Scientist: A tryptophan, with its broad indole ring, stands out in this site on the target, a bacterial DUF3553 domain-containing protein. The binder is an antibody Fv, numbered sequentially along each chain.

Target: MSIARSQLSPEQLAHKWNRRFPIGTRVRYWTGTRDKPGKVSVTKSEAQVLGGHTAVLWVEGESGCISLSHVEPIAGGAA

Starting design: VH: QVQLQESGPGLVKPSETLSLTCTVSGGSLSNYYSSWVRQPPGKGLEWIGYISSSGIAYYNPSLKSRLTISVDMSKSQFSLTLSSATAADTAVYYCARGGILFSPGEGDYWGQGTLVTVSS VL: DIVMTQSPLSLPVTPGEPASISCRSSQSLLLSDGKSVLAWYLQKPGQSPQLLIYLDSNRASGVPDRFSGSGSGTDFTLKISRVEAEDVGVYYCMQLLKKSKTFGQGTRLEIK

In silico complex, binder last:
Amino acid sequence: MSIARSQLSPEQLAHKWNRRFPIGTRVRYWTGTRDKPGKVSVTKSEAQVLGGHTAVLWVEGESGCISLSHVEPIAGGAA
Amino acid sequence: QVQLQESGPGLVKPSETLSLTCTVSGGSLSNYYSSWVRQPPGKGLEWIGYISSSGIAYYNPSLKSRLTISVDMSKSQFSLTLSSATAADTAVYYCARGGILFSPGEGDYWGQGTLVTVSS
Amino acid sequence: DIVMTQSPLSLPVTPGEPASISCRSSQSLLLSDGKSVLAWYLQKPGQSPQLLIYLDSNRASGVPDRFSGSGSGTDFTLKISRVEAEDVGVYYCMQLLKKSKTFGQGTRLEIK
């Protein structure tokens, strides 16, 4: 099992995020591939797991959620 | 076995506050989202909002100005208040655990529902 | 809000025959990983809603395999391969992509 023991579950990823970063954290995020500069916003929700599959959150300025794999905190992000 | 039960007054006067509590037995609220959904008689389902086990609530924008959802982890309860009630708030109110956040195979758990009538 | 539109609103079916219920969203429900954040619920007569399908096509625990979901970001279908008497009730689709969640208006499945 090439990835099983070294990968965090979506639940663990969301929990790890929520312990470190409050709502209102400044983030860089991508709605597509990471080969572009990314957009900057602030988080408007805690990290959540959809359907046992993907950890997501919402940011200001986007109507849909963003996968945590496509979100990074930036300087001045944590309160 | 996990069970959810709604409780609260079945009759509310216009302009007063609608207040309900959901009690969870046979399980806990930890690491789950706890939701309220309503259904006006003869009509479809309407999502009201949900609350995380850490106490962060997320509300239907059409109700947000009148709505509070809270959780008491020690009692395994979560609650709904909706101020300034009108006849449009008459509905069966359901509480649910799971909703948006669930693992494959766990599913949702719902209460039986309780009718709240807003009438003079 | 995302508007969820179901068709038909009423679906009379002969037992043993297939049934198909359509749900259309006013906006794409796709995540960046290609999954659609759509669920199907059944409300049997006199009962609370119960989850049938999540993330477009995954059956919830205990749901018979005669139920299947499929979709393409904005157009979704729930199929029942052989309708049984216990399948009567109102079927709702629900989007969970946005912070504000919305249900379709419901499809009432009845036995002819």
């Amino acid at each position: 099992m090439s990835i099983a023991r070294s990968q965090l579950s979506p639940e663990q990823l969301a929990h790890k995020w929520n312990r470190r970063f409050p709502i209102g954290t400044r983030v860089r995020y991508w709605t597509g591939t990471r080969d572009k500069p990314g957009k900057v916003s602030v988080t408007k929700s805690e990290a959540q797991v959809l359907g046992g599959h993907t950890a997501v959150l919402w940011v200001e300025g986007e109507s849909g959620c963003i996968s945590l794999s496509h979100v990074e905190p930036i300087a001045g992000g944590a309160a | 076995q996990v069970q959810l039960q709604e409780s609260g007054p079945g009759l509310v006067k216009p302009s007063e506050t609608l207040s309900l509590t959901c009690t969870v037995s046979g399980g806990s609220l930890s690491n789950y989202y706890s939701s309220w959904v309503r259904q006006p008689p003869g009509k479809g389902l309407e999502w009201i909002g949900y609350i995380s086990s850490s106490g962060i609530a997320y509300y239907n924008p059409s109700l947000k100005s009148r709505l509070t959802i809270s959780v008491d982890m020690s009692k395994s309860q979560f609650s709904l208040t909706l101020s300034s009630a009108t006849a449009a708030d008459t509905a069966v109110y359901y509480c649910a655990r799971g909703g948006i956040l669930f693992s494959p195979g766990e599913g949702d758990y719902w209460g039986q529902g309780t009718l709240v009538t807003v009438s003079s | 809000d995302i508007v969820m539109t179901q068709s038909p609103l009423s679906l009379p079916v002969t037992p043993g025959e297939p049934a198909s219920i359509s749900c259309r969203s006013s906006q794409s429900l796709l995540l960046s990983d290609g999954k659609s954040v759509l669920a199907w619920y059944l409300q049997k007569p006199g009962q609370s809603p119960q989850l049938l399908i999540y993330l477009d096509s995954n059956r919830a625990s205990g749901v018979p395999d005669r139920f299947s979901g499929s979709g393409s970001g904005t157009d979704f279908t729930l199929k029942i391969s052989r309708v049984e008497a216990e399948d009567v009730g109102v079927y709702y689709c629900m989007q969970l992509l946005k912070k504000s969640k919305t249900f379709g208006q419901g499809t009432r499945l009845e036995i002819k």

Colleague: That tryptophan is target Trp58. Every structure and binding effect here is computed rather than measured, and may be mistaken.

Scientist: VL Leu97 in CDR-L3 touches target Gly64, and its backbone hydrogen-bonds to Trp58. Assume Leu97Phe is introduced. Is binding predicted to drop?

Colleague: No, it's predicted to rise. Phe keeps the bond to Trp58, lies against target Gly64 and Cys65, and forms a backbone hydrogen bond with Cys65. Glycine leaves the main chain exposed, which probably suits a flat ring. This becomes the current lead.

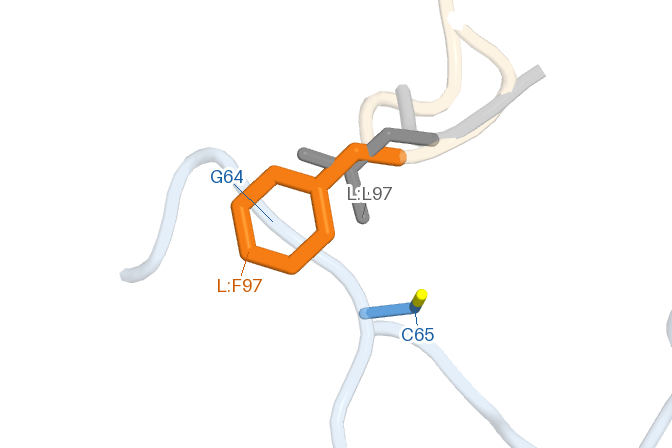
VL Leu97Phe beside target Gly64 and Cys65, with the old side chain gray, the new one orange and target residues blue. Only one of the repeated predictions is pictured each time, with dashes for its possible hydrogen bonds; the text goes by what most predictions agree on, which may be fewer bonds.

Scientist: VL Leu55 in CDR-L2 rests against target His53. Does Leu55Phe improve predicted binding?

Colleague: No, it's predicted to bind worse. The ring reaches target Leu50 and Thr54 as well as His53, and VH Phe102 picks up Leu50, but VH Tyr58 loses its packing against target Gln48. The extra bulk may shift how the Fv sits. Leu55 stays.

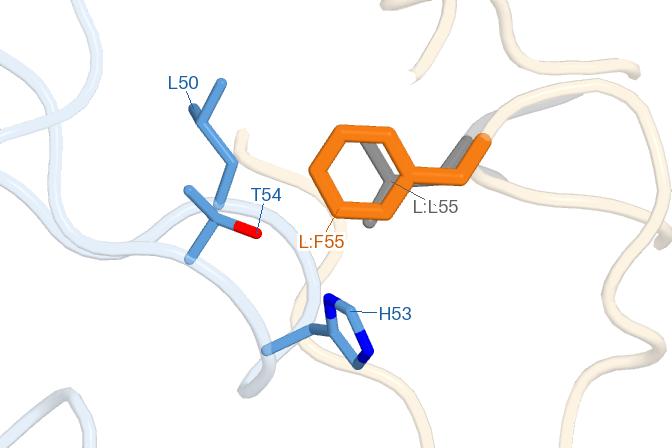
VL Leu55Phe with target Leu50, His53 and Thr54.

Scientist: VL Phe97 now covers target Gly64 and Cys65. Should I expect Phe97Ser to boost binding?

Colleague: No, expect a steep decline. Serine keeps the backbone bonds to target Trp58 and Cys65 but loses the packing, and VL Leu31 comes away from target Val56. Those bonds apparently cannot make up for the missing nonpolar surface.

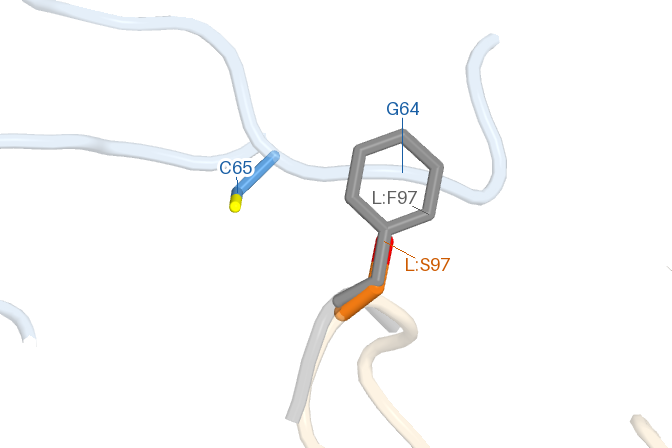
VL Phe97Ser with target Gly64 and Cys65.

Scientist: VH Pro104 in CDR-H3 only grazes target Gly52 in the current lead. What's the predicted effect of Pro104Asn?

Colleague: Neutral. Asparagine lies against target Glu11, on a helix, instead. Trading one modest contact for another seems to matter little, so proline stays.

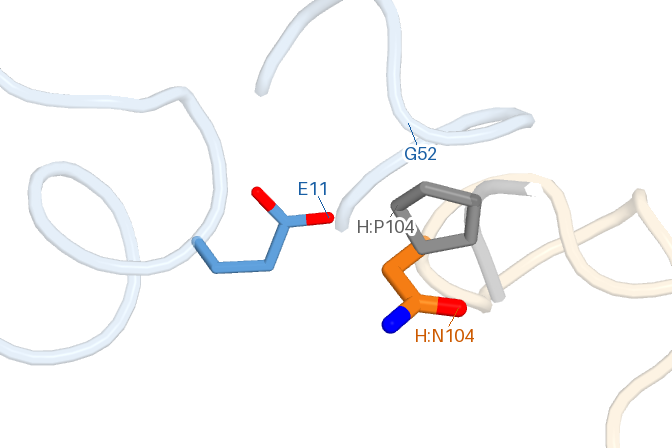
VH Pro104Asn with target Glu11 and Gly52.

Scientist: VH Tyr50 in CDR-H2 leans on target Gln48 and hydrogen-bonds to it. Is it true that Tyr50Asp is predicted to bind more poorly than the current lead?

Colleague: Yes, it is. Aspartate makes no lasting target contact, and VH Tyr58 also lets go of Gln48. A new hydrogen bond from VH Tyr33 to target Glu46 doesn't compensate. The short side chain probably cannot span the gap.

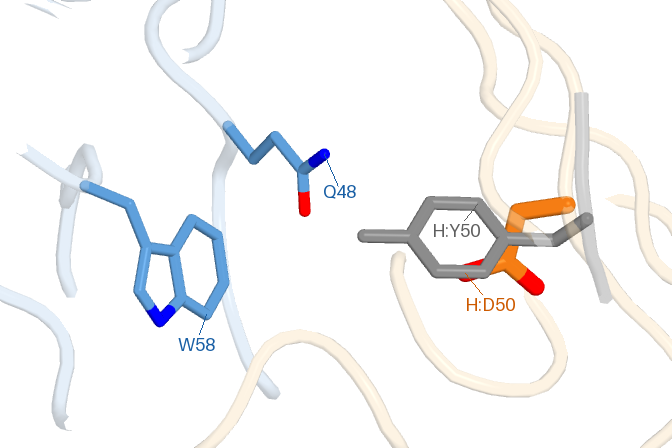
VH Tyr50Asp with target Gln48 and Trp58.

Scientist: VH Leu101 in CDR-H3 touches target Leu50. Suppose we take Leu101Ala. Does predicted binding fall?

Colleague: No, it's predicted to stay level. Alanine just brushes target Gln48, Val49 and Leu50, and VH Tyr58 stops packing against Gln48. The leucine contact seems to contribute little, but with no gain the swap isn't kept.

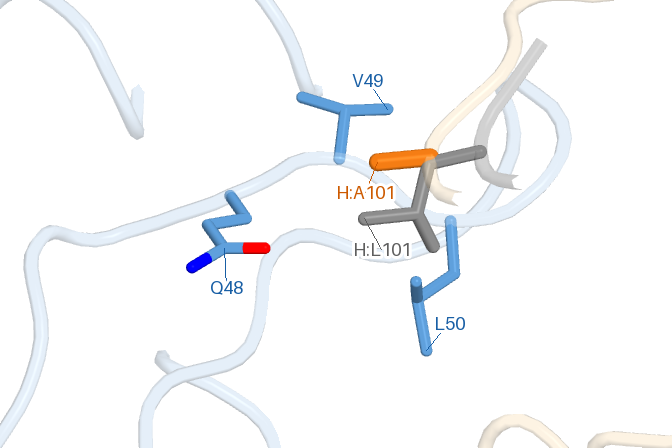
VH Leu101Ala with target Gln48, Val49 and Leu50.

Scientist: VH Tyr33 in CDR-H1 sits against target Gln48 and hydrogen-bonds to the Val49 backbone. Does Tyr33His make the modelled binding better?

Colleague: No, it stays about the same. Histidine keeps the Gln48 contact without the Val49 bond, suggesting that a smaller ring suffices and that bond is dispensable. The current lead keeps tyrosine.

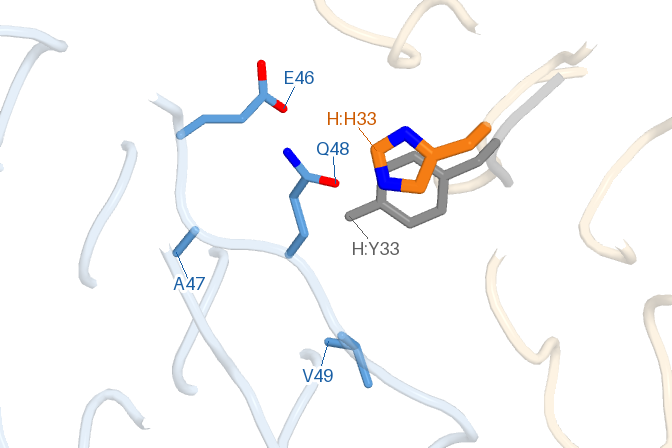
VH Tyr33His with target Glu46, Ala47, Gln48 and Val49.

Scientist: Back to VH Leu101, against target Leu50. Should I expect a boost from Leu101Trp?

Colleague: No, expect no real change. Tryptophan spreads across target Gln48, Leu50 and Trp58, and VH Ile100 gains a backbone bond with target Gly51, while VH Tyr58 loses its Gln48 packing. Since alanine, leucine and tryptophan fare alike, size seems unimportant here. Leucine stays.

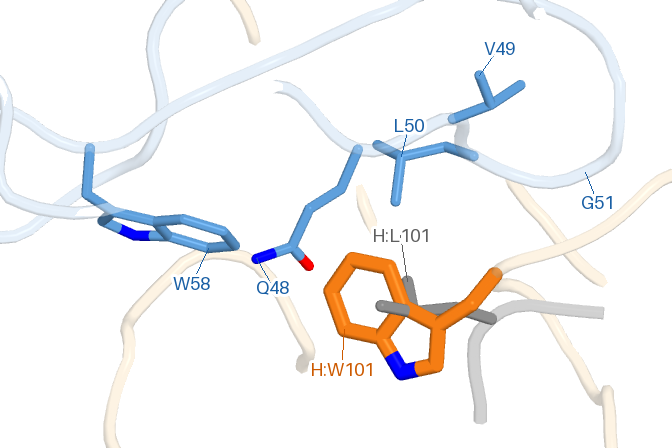
VH Leu101Trp with target Gln48, Val49, Leu50, Gly51 and Trp58.

Scientist: VH Tyr50 offers target Gln48 both a ring and a hydrogen bond. What's the predicted effect of Tyr50Ser?

Colleague: Negative. Serine has a hydroxyl but holds no steady contact with the target. Again VH Tyr33 bonds to target Glu46, and VH Tyr58 loses its Gln48 packing. With a neutral and an acidic replacement both worse, the likely cause is losing tyrosine's reach and ring, rather than charge alone.

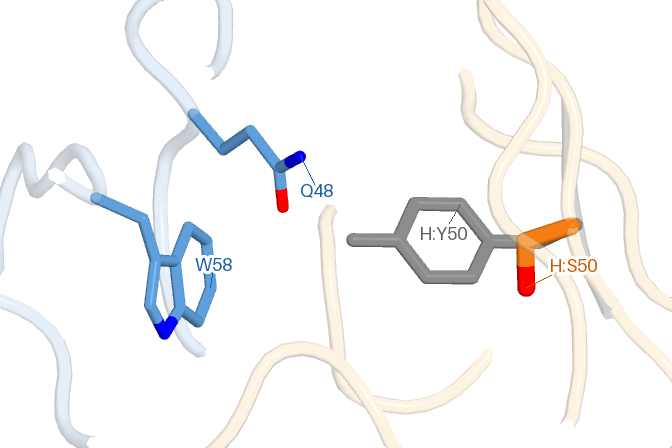
VH Tyr50Ser with target Gln48 and Trp58.

Scientist: VH Ile56 in CDR-H2 contacts target Ile23 and Glu46. Would someone be right to expect weaker binding from Ile56Leu?

Colleague: Yes, that's the prediction. Leucine touches the same residues. VH Tyr33 gains a bond to Glu46 and VH Tyr58 loses its packing against target Gln48, but that loss also occurs in neutral trials. The contacts don't explain the drop, though isoleucine's branching near the backbone may fit better.

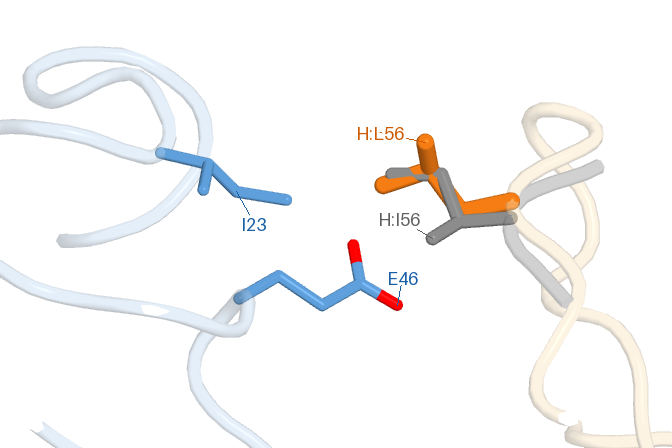
VH Ile56Leu with target Ile23 and Glu46.

Scientist: VL Lys98 in CDR-L3 lies against target Ser63. Assume Lys98Thr is introduced. Is binding predicted to drop?

Colleague: No, it's predicted to rise. Threonine touches the same serine, so the contacts offer no clear reason. Perhaps a compact, uncharged side chain costs less to hold there than a flexible lysine. Thr98 joins Phe97 in the current lead.

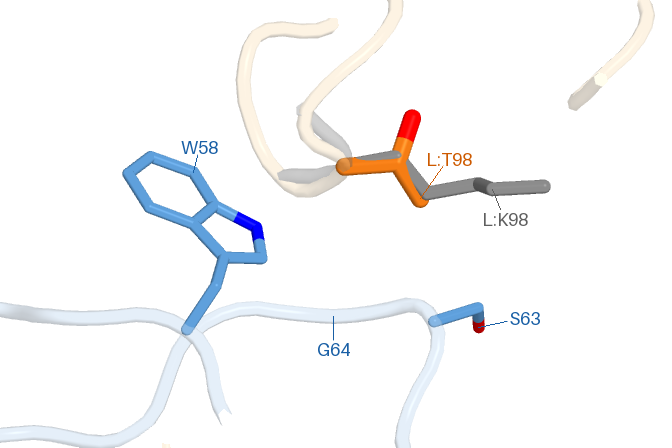
VL Lys98Thr with target Trp58, Ser63 and Gly64.

Scientist: VL Lys35 in CDR-L1 touches target His53 in the starting design but has no lasting contact in the current lead. Does Lys35Tyr help predicted binding?

Colleague: No, it's predicted to bind worse. Tyrosine finds no steady partner either, leaving the decline unexplained. An effect on loop shape or charge is possible. Lysine stays.

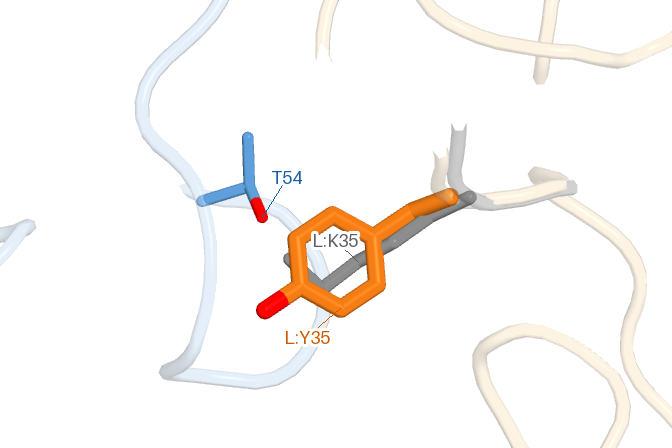
VL Lys35Tyr with target Thr54.

Scientist: VL Lys99 in CDR-L3 rests on target Trp58 and hydrogen-bonds to the backbone of target Lys44. Should I expect Lys99Leu to boost binding?

Colleague: Yes, a boost is likely. Leucine gives up the hydrogen bond and nestles against both Lys44 and Trp58. A nonpolar side chain plausibly suits the indole and the lysine's hydrocarbon stem, and it removes a positive charge near another. Leu99 is carried into the current lead.

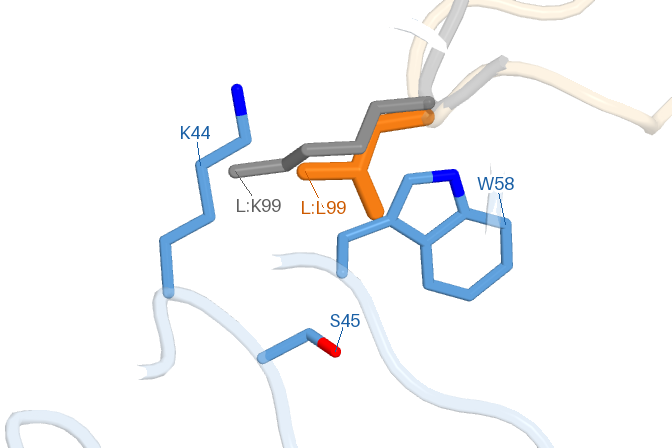
VL Lys99Leu with target Lys44, Ser45 and Trp58.

Scientist: VL Phe97 still lies over target Gly64 and Cys65. The predicted effect of Phe97Val?

Colleague: Negative. The backbone bonds survive, but the packing goes. VL Asp33 gains a hydrogen bond to target His53, while VL Ser32, Tyr54 and Leu55 lose contact with target His70, Gly51 and Leu50, respectively. Valine is nonpolar but probably too short.

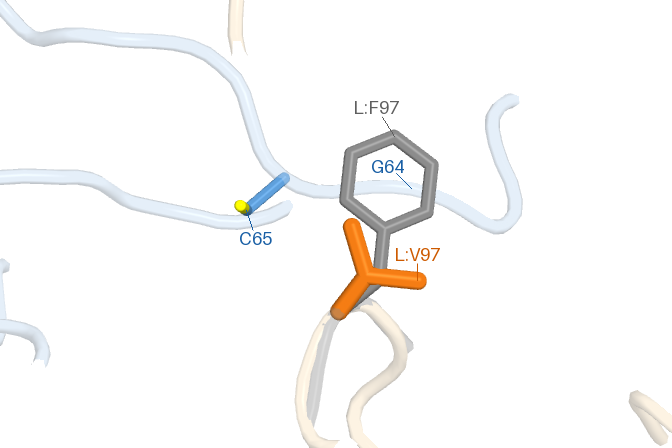
VL Phe97Val with target Gly64 and Cys65.

Scientist: Take that same ring on target Gly64 and Cys65. Is it true that the reversion, VL Phe97Leu, is expected to bind more poorly than the current lead?

Colleague: Yes, it is. Leucine keeps Gly64 and the backbone bonds but no longer lies against Cys65. VH Tyr58 gains packing with target Glu46, and VL Leu55 loses target Leu50. Since leucine makes the Cys65 backbone bond here too, phenylalanine's advantage probably comes from the ring's wider coverage. Phe97 stays.

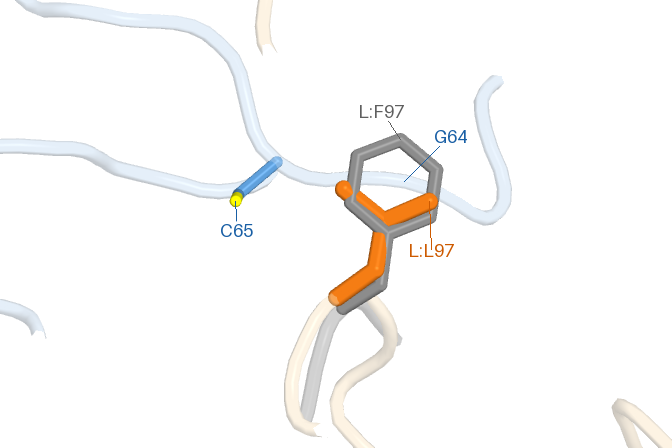
VL Phe97Leu with target Gly64 and Cys65.

Scientist: VH Ser103 in CDR-H3 hydrogen-bonds to target Glu11 at the start, but now only skims Glu11, Gly51 and Gly52. With Ser103Leu, is binding predicted to drop?

Colleague: No, it's predicted to stay level. Leucine just grazes Glu11, and VL Ser32 picks up target Thr31. This position seems too peripheral to matter much, so serine stays.

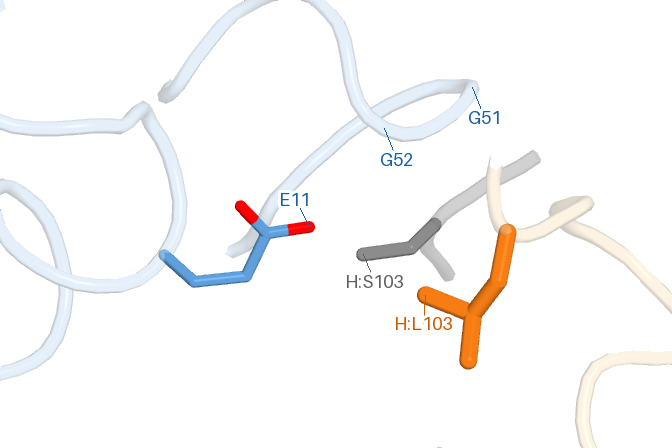
VH Ser103Leu with target Glu11, Gly51 and Gly52.

Scientist: Which design comes out best overall?

Colleague: The one with VL Leu97Phe/Lys98Thr/Lys99Leu, all in CDR-L3. It is predicted to bind far better than the start, with a confidently modelled interface.

Final design: VH: QVQLQESGPGLVKPSETLSLTCTVSGGSLSNYYSSWVRQPPGKGLEWIGYISSSGIAYYNPSLKSRLTISVDMSKSQFSLTLSSATAADTAVYYCARGGILFSPGEGDYWGQGTLVTVSS VL: DIVMTQSPLSLPVTPGEPASISCRSSQSLLLSDGKSVLAWYLQKPGQSPQLLIYLDSNRASGVPDRFSGSGSGTDFTLKISRVEAEDVGVYYCMQLFTLSKTFGQGTRLEIK

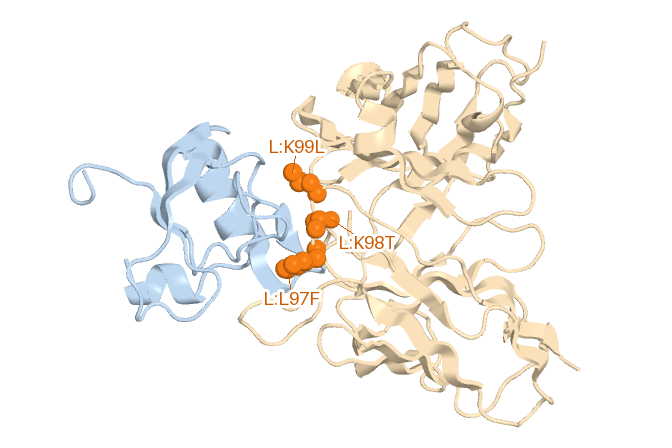
The whole final complex, with the target pale blue, the binder pale orange and the side chains that differ from the start as orange spheres.

Scientist: So what does this target want from a binder?

Colleague: The predictions favor a CDR-L3 fitted closely around target Trp58. That means an aromatic ring at VL 97 over target Gly64 and Cys65, a compact threonine at VL 98 beside Ser63, and a nonpolar leucine at VL 99 against Lys44 and Trp58.

On VH, they favor Tyr50 reaching target Gln48, and Ile56 beside target Glu46, which VH Ser52, Ser54 and Tyr58 hold with hydrogen bonds. CDR-H3 meets target Gly51 and Gly52 largely through its backbone, and the swaps tried at VH 101, 103 and 104 make little predicted difference, as does histidine at VH 33.

They argue against smaller side chains at VL 97 or VH 50, leucine at VH 56, and the aromatics tried at VL 35 and 55. Touching more of the target is not enough by itself to improve predicted binding.